# Nanobody design against a fibronectin type-III domain

The target was the fibronectin type-III domain of human Fibronectin type 3 and ankyrin repeat domains protein 1.

Target sequence: PPSKPHPPVVGKVTHHSIELYWDLEKKAKRQGPQEQWFRFSIEEEDPKMHTYGIIYTGYATKHVVEGLEPRTLYRFRLKVTSPSGECEYSPLVSVSTTREP

Starting nanobody, numbered sequentially along the chain: QVQLQESGGGLVQAGGSLRLSCAVSGSLSSIDLVGWYRQAPGKQREFVASIDSNGSTMYRDSVKGRFTISRDNAKNTVYLQMNSLKPEDTAVYYCNAIQVRRRGRSGGGEYWGQGTQVTVSS

Predicted structure:
């Protein structure tokens, strides 16, 4: 399995969106110049059930979570999937949306 | 729940071609990423190719130019066209699908098929 990743870094936050980055994890996962096949997913925690749903998957190193409620706490983690299809999870990052403008 | 069924594997001589199919239960249009992985005996499973809902593709370097992944939403099927096959392509090929959870509630997850054997003789 891949090494345990760091949580995604929080970028711009509005009343209905949260920007997340993980560029450093992509750089750390490179094995050679020709194969960049680690896949990244952002999972959001359901605060009542403490279960996770995939809200992004792909090969980018940034994602903007949209359609969120104002003044609301959200928790996310990064899931890294290796070329073998095995995966590992970051700790959660907690972030609140802002007030409506 | 999404189920995946691979087909199209078989025995082929080096230089030959095969087309694999991954039939997706329900609607393929609801699936955000479909990929192919392969595993040869005694080796670790490895990524081969993927296609997202926008049609963007990614390939393992060793198969670029020889393999083409495509999707047909009307038939709920993803294809892997494999040309110029080599003995090192011999493996069980697995389809993998990821469905992103939509706002509101339920759904989403990662799903695997049972695999289809591809054997390339020299």
């Amino acid at each position: 399995p891949p090494s345990k990743p760091h949580p995604p870094v929080v970028g711009k936050v509005t009343h209905h969106s949260i920007e997340l980055y993980w560029d450093l994890e992509k750089k750390a996962k490179r094995q050679g110049p020709q194969e960049q096949w680690f896949r990244f997913s952002i999972e959001e925690e359901d605060p009542k059930m403490h279960t996770y749903g995939i809200i992004y998957t792909g090969y980018a190193t940034k994602h903007v979570v949209e359609g969120l409620e104002p003044r609301t706490l959200y928790r996310f983690r990064l899931k890294v999937t290796s070329p073998s299809g095995e995966c590992e999870y970051s700790p959660l990052v907690s972030v609140s949306t802002t007030r409506e403008p | 729940q999404v189920q995946l069924q691979e087909s199209g594997g078989g025995l082929v001589q080096a230089g030959g071609s095969l087309r694999l199919s991954c039939a997706v239960s329900g609607s393929l249009s609801s699936i955000d990423l479909v990929g192919w992985y392969r595993q040869a005996p005694g080796k670790q499973r490895e990524f081969v190719a993927s296609i997202d809902s926008n049609g963007s593709t990614m390939y393992r370097d060793s198969v670029k130019g020889r393999f083409t992944i495509s999707r047909d939403n009307a038939k709920n099927t993803v294809y892997l066209q494999m040309n110029s096959l080599k003995p090192e392509d011999t493996a069980v090929y697995y389809c993998n699908a990821i469905q992103v959870r939509r706002r509101g509630r339920s759904g989403g997850g990662e799903y695997w098929g049972q695999g289809t054997q591809v054997t390339v003789s020299s």

All structures and binding outcomes described here were predicted by computer, not measured.

Variant 1. Mutating the nanobody's isoleucine 98 to phenylalanine and glutamate 110 to tyrosine, both in CDR3, greatly reduced predicted binding. Ile98 had rested against target Arg39, Ile54 and Thr57, while Glu110 had formed salt bridges with target Arg39 and Lys79. No reliable pose emerged, so crowding and lost charge pairing were only plausible causes. The starting design remained the running best.

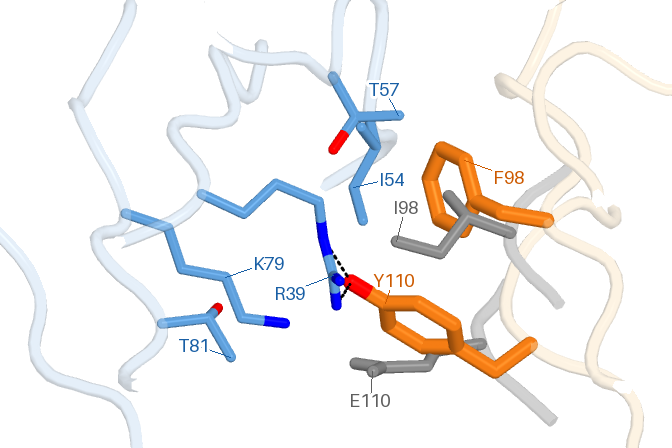
Isoleucine 98 to phenylalanine and glutamate 110 to tyrosine, with old side chains gray, new ones orange, and target residues including Arg39, Ile54 and Lys79 blue. Throughout, dashed lines are the polar contacts of just the one model drawn; some don't hold up in repeat predictions, and the text doesn't count them.

Variant 2. With aspartate 32 to glutamine in CDR1 and methionine 58 to histidine in CDR2, the nanobody was predicted to bind better. Asp32 had lacked a stable contact, whereas the longer, neutral glutamine reached target Thr57, a possible source of the gain. His58 lay against target Tyr59, as methionine had. Both mutations entered the running best.

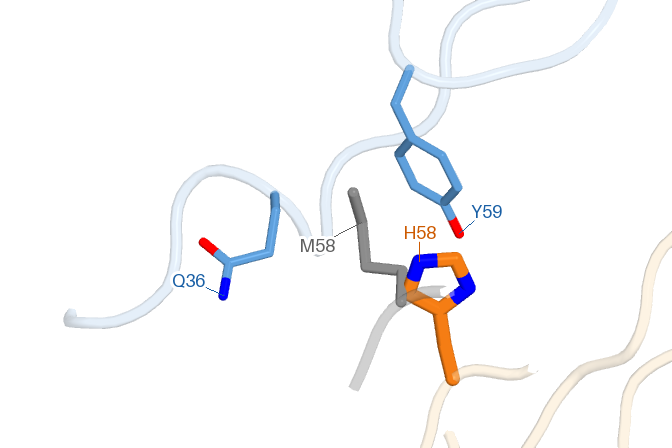
Methionine 58 to histidine, beside target Gln36 and Tyr59.

Variant 3. Changing glycine 108 to serine and glycine 109 to leucine in CDR3 sharply decreased predicted affinity. Both glycines had grazed target Ile54; serine did no more, and leucine found no lasting partner. The pose shifted, and framework Tyr37 traded target Arg39, Ser84 and Gly85 for target Tyr59. Replacing two flexible glycines together may have strained the loop. The variant was dropped.

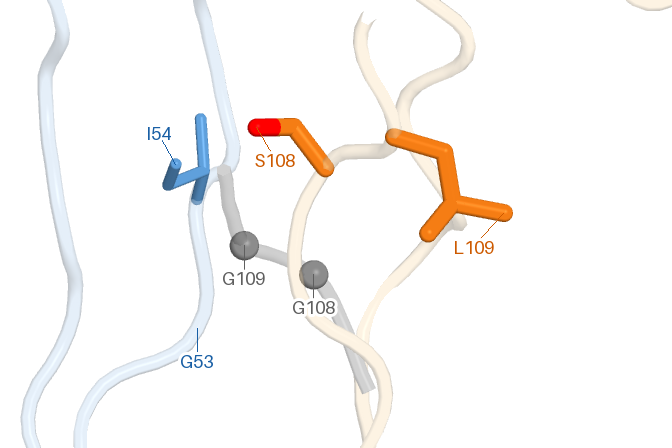
Glycine 108 to serine and glycine 109 to leucine, near target Gly53 and Ile54.

Variant 4. The lone mutation isoleucine 98 to valine improved predicted binding. Valine kept the contacts with target Ile54 and Thr57 despite having one carbon fewer. Hydrogen bonds appeared from nanobody Ser50 to target Tyr59 and from nanobody Asn96 to target Arg39, suggesting that the smaller side chain let the surfaces settle together. This became the running best.

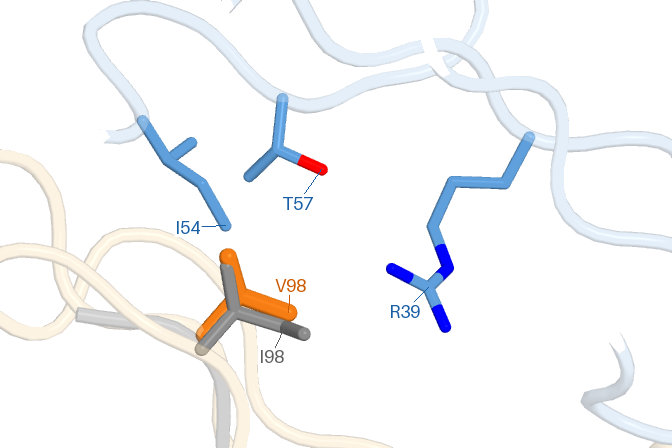
Isoleucine 98 to valine, among target Arg39, Ile54 and Thr57.

Variant 5. Arginine 101 to serine with glutamate 110 to aspartate, both in CDR3, made the nanobody much less likely to bind, by the model. Ser101 kept the backbone hydrogen bond to target Ile54 but could not replace arginine's salt bridge to target Glu44. Asp110 paired with target Arg39 but no longer Lys79. Losing two charge pairs probably mattered, and neither mutation was kept.

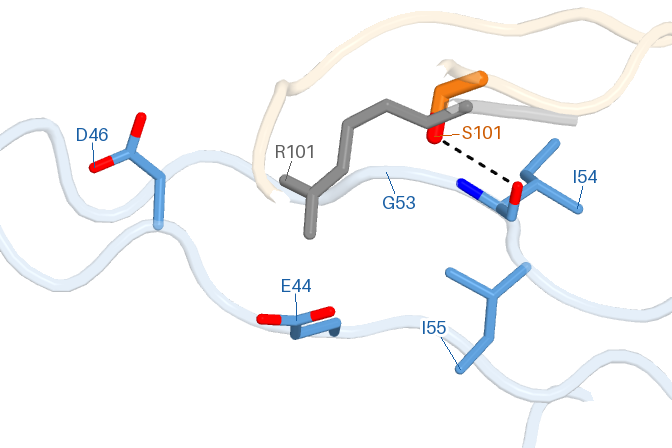
Arginine 101 to serine, with target Glu44, Gly53 and Ile54.

Variant 6. Predicted affinity decreased with serine 50 to aspartate in CDR2 and valine 98 to phenylalanine. Asp50 preserved the hydrogen bond to target Tyr59. Phe98 added a contact with target Arg39, but nanobody Leu33, Asn96 and Glu110 all lost theirs, as though the ring had displaced the arginine from its partners. The running best stood.

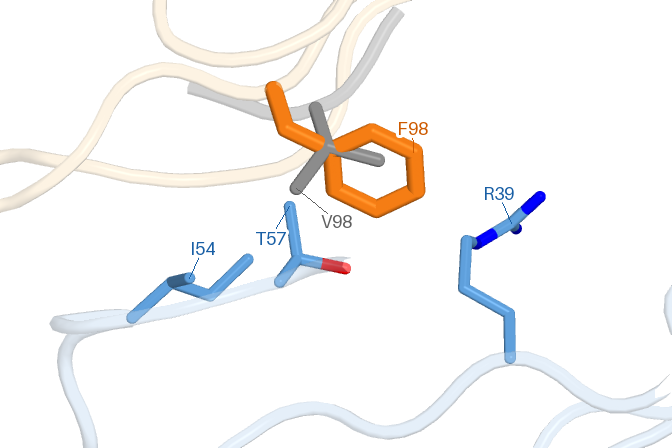
Valine 98 to phenylalanine, facing target Arg39, Ile54 and Thr57.

Variant 7. A nanobody carrying serine 50 to threonine and, in CDR3, glycine 107 to asparagine was predicted to bind worse. Gly107 had only skimmed target Gly53, while asparagine hydrogen-bonded to target Thr51 and Ile54. However, Thr50 lost the bond to target Tyr59, and framework Tyr37 left target Arg39, Ser84 and Gly85. These losses apparently outweighed the gains, and the pair was discarded.

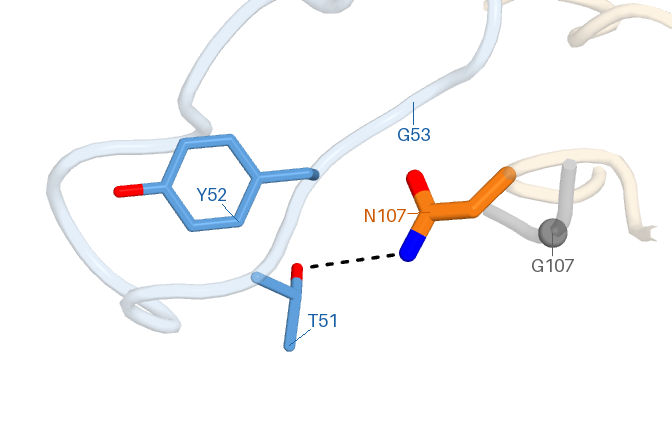
Glycine 107 to asparagine, alongside target Thr51, Tyr52 and Gly53.

Variant 8. The nanobody mutations tyrosine 59 to aspartate in CDR2 and glutamine 99 to leucine in CDR3 reduced predicted binding. Before and after, these positions merely brushed target Trp37 and Ile54, respectively. The contacts did not explain the decline, and the running best was unchanged.

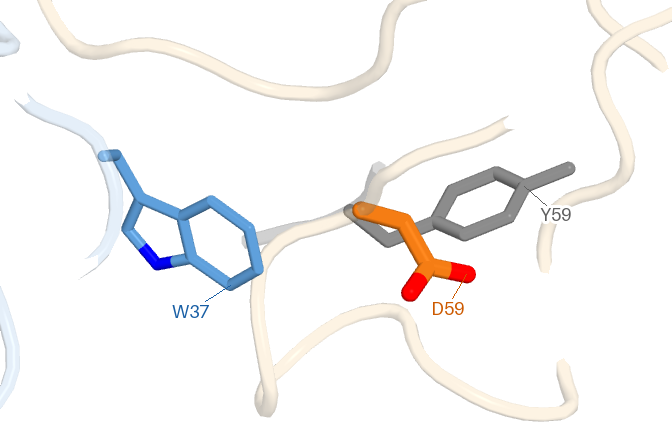
Nanobody tyrosine 59 to aspartate, near target Trp37.

Variant 9. Valine 98 to threonine together with arginine 101 to histidine lowered predicted affinity. Threonine retained valine's contacts but placed a hydroxyl near the hydrophobic target Ile54. Histidine, shorter than arginine and mostly neutral, kept the backbone bond to that residue and lost the salt bridge to target Glu44. Either change could have contributed, and both were set aside.

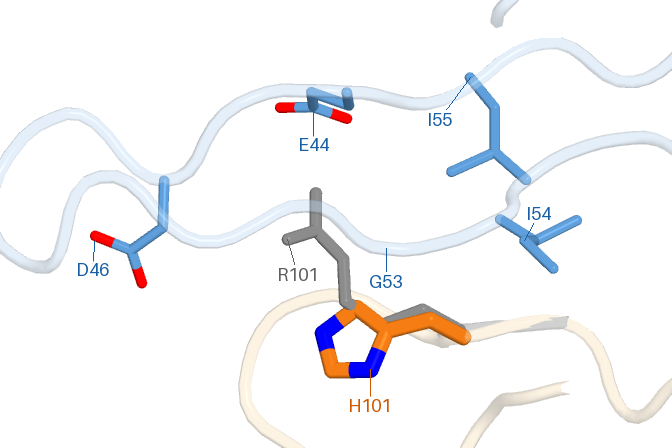
Arginine 101 to histidine, with target Glu44, Gly53 and Ile54.

Variant 10. By the model, arginine 101 to leucine plus glutamate 110 to aspartate left the nanobody less likely to bind. Asp110 held both salt bridges this time, whereas Leu101 lost the charge pair with target Glu44 and the backbone bond to target Ile54. That pointed to the missing arginine as the likelier cause. The variant was not retained.

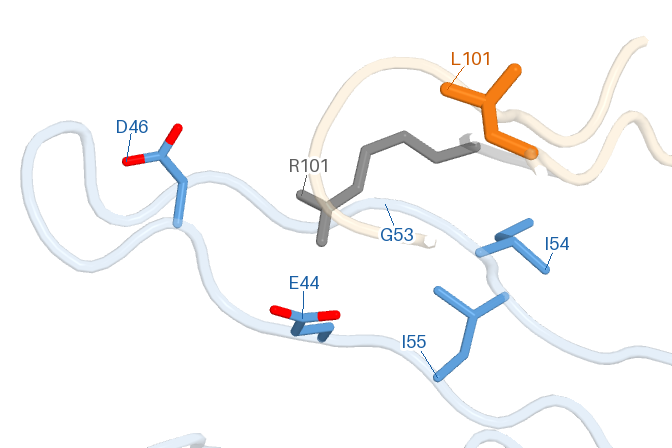
Arginine 101 to leucine, near target Glu44, Ile54 and Ile55.

Variant 11. Predicted affinity increased with glycine 108 to serine and glutamate 110 to aspartate. Where glycine had scarcely made contact, Ser108 nestled against target Ile54 and hydrogen-bonded to its backbone. Asp110 still bridged target Arg39 and Lys79. Both mutations had appeared in losing variants, which suggested that their earlier partners, Leu109 and the replacements for Arg101, had been the problem. This became the running best.

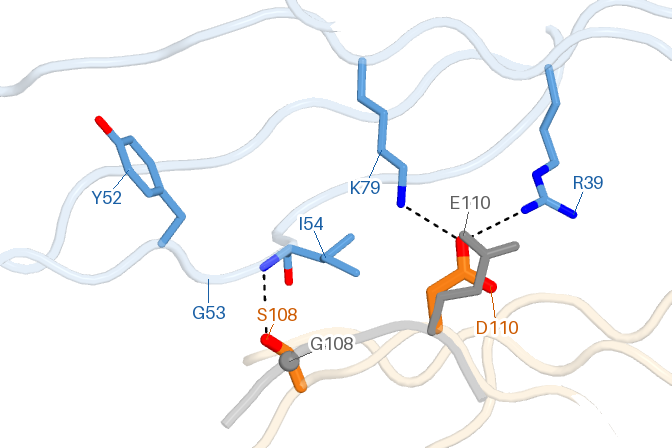
Glycine 108 to serine and glutamate 110 to aspartate, with target Arg39, Ile54 and Lys79.

Variant 12. After glutamine 32 to aspartate and histidine 58 to leucine, the nanobody was predicted to bind far worse. Gln32 had lain against target Thr57 and bonded to its backbone, but aspartate, shorter and lacking an amide donor, did neither. Leu58 touched target Gln34 in place of Trp37 and Tyr59. Both CDR1 and CDR2 seemed to have loosened, and the running best stayed.

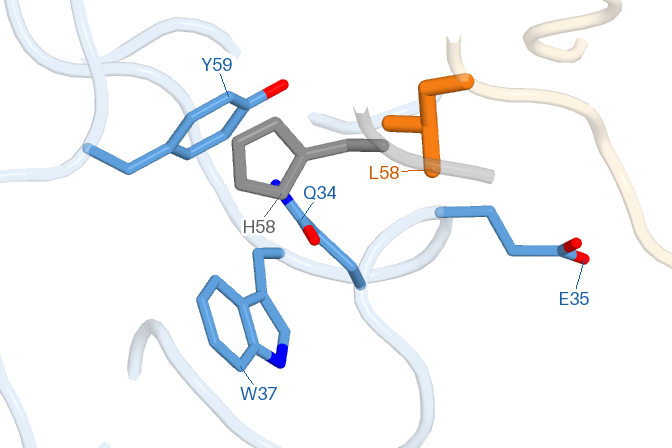
Histidine 58 to leucine, among target Gln34, Trp37 and Tyr59.

Variant 13. Leucine 33 to isoleucine in CDR1, combined with histidine 58 to methionine, improved predicted binding. Ile33 kept leucine's contacts with target Arg39 and Thr57 but not Tyr59. The restored, flexible methionine spanned target Gln34 as well as Trp37 and Tyr59. That wider reach may have helped offset the loss of the hydrogen bond from nanobody Ser50. Both mutations were carried forward.

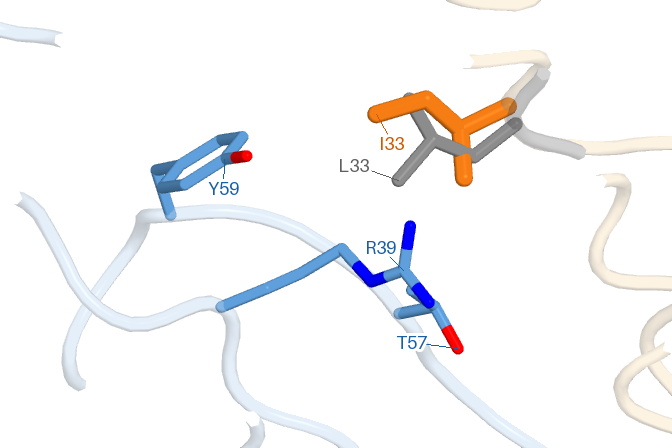
Leucine 33 to isoleucine, beside target Arg39, Thr57 and Tyr59.

Variant 14. Isoleucine 33 to glutamine with valine 100 to phenylalanine in CDR3 cut predicted affinity steeply. Ile33 had contacted target Arg39 and Thr57, and Val100 had lain along target Ile54, Ile55 and Tyr56. The model could not place the variant with confidence, so added polarity at 33 and bulk at 100 remained only suspects. Neither was adopted.

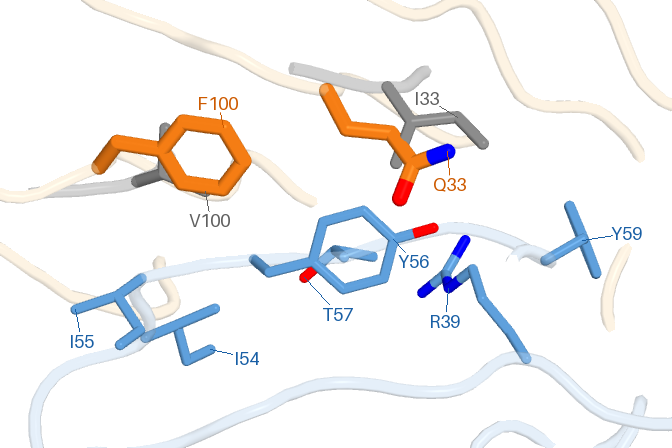
Isoleucine 33 to glutamine and valine 100 to phenylalanine, with target Arg39 and Ile54 through Thr57.

Variant 15. With glutamine 32 to threonine and aspartate 110 to tryptophan, the nanobody was far less likely to bind, by the model. The old side chains had engaged target Thr57 and the basic pair Arg39 and Lys79, respectively. As in variant 1, an aromatic ring replacing the acid at 110 came with an uncertain pose, though again alongside another mutation. The running best was kept.

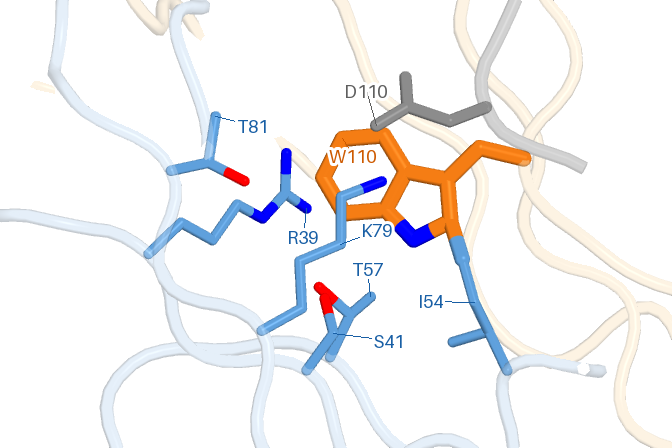
Aspartate 110 to tryptophan, near target Arg39, Ile54 and Lys79.

Variant 16. Predicted binding was greatly reduced by asparagine 96 to serine in CDR3 with aspartate 110 to glutamate. Glu110 maintained both salt bridges, but the shorter Ser96 lost asparagine's hydrogen bond to target Arg39. Since glutamate had served in earlier running bests, position 96 seemed the likelier cause. The variant was rejected.

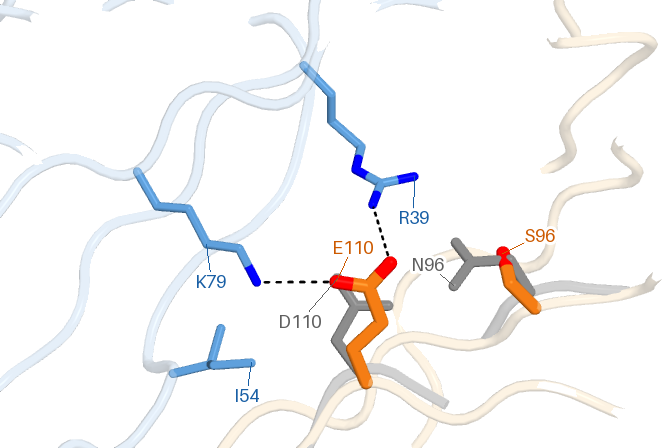
Asparagine 96 to serine and aspartate 110 to glutamate, around target Arg39 and Lys79.

Variant 17. Returning glutamine 32 to aspartate and isoleucine 33 to leucine decreased predicted affinity. Leu33 regained target Tyr59, but Asp32 lost the backbone bond to target Thr57, and nanobody Met58 slipped from target Gln34. As in variant 12, the outcome was consistent with a preference for glutamine at 32. The running best held.

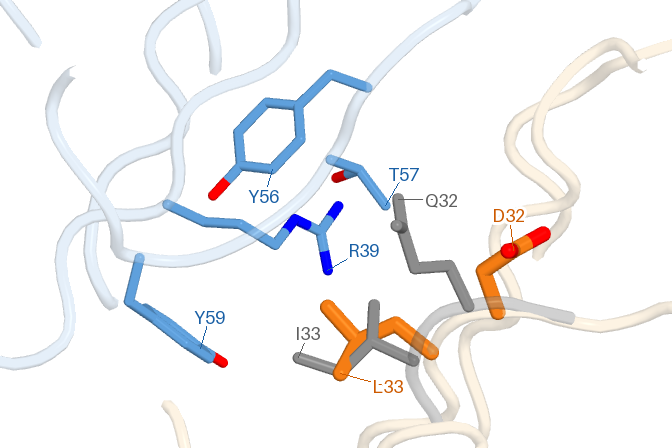
Glutamine 32 to aspartate and isoleucine 33 to leucine, with target Arg39, Thr57 and Tyr59.

The best design overall was variant 13, which had a confidently modelled interface and was predicted to bind far better than the start. It carried Gln32, Ile33, Val98, Ser108 and Asp110.

Final sequence: QVQLQESGGGLVQAGGSLRLSCAVSGSLSSIQIVGWYRQAPGKQREFVASIDSNGSTMYRDSVKGRFTISRDNAKNTVYLQMNSLKPEDTAVYYCNAVQVRRRGRSGSGDYWGQGTQVTVSS

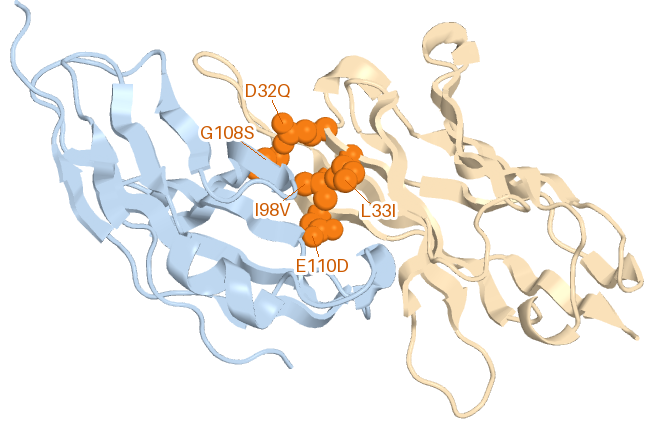
The final complex, with the target pale blue, the nanobody pale orange and side chains that differ from the start as orange spheres.

The predictions favored compact hydrophobic side chains, Val98 and Val100, on the target strand around Ile54, with nanobody Arg101 and Ser108 bonding to its backbone. They also favored matched charges: an acid at 110 for target Arg39 and Lys79, supported by nanobody Asn96, and Arg101 for target Glu44. In CDR1, Gln32 and an aliphatic residue at 33 suited target Thr57, while in CDR2, Met58 covered target Gln34, Trp37 and Tyr59. Unmutated framework residues, including Arg45 and Phe47, held the target's Pro83–Ser84 loop.

Only valine at 98 was tested alone, so the other preferences were inferred from paired mutations. With that caution, the predictions favored avoiding aromatic rings at 98, 100 and 110, aspartate at 32, shortening Asn96, replacing Arg101, and removing both glycines at 108 and 109 together.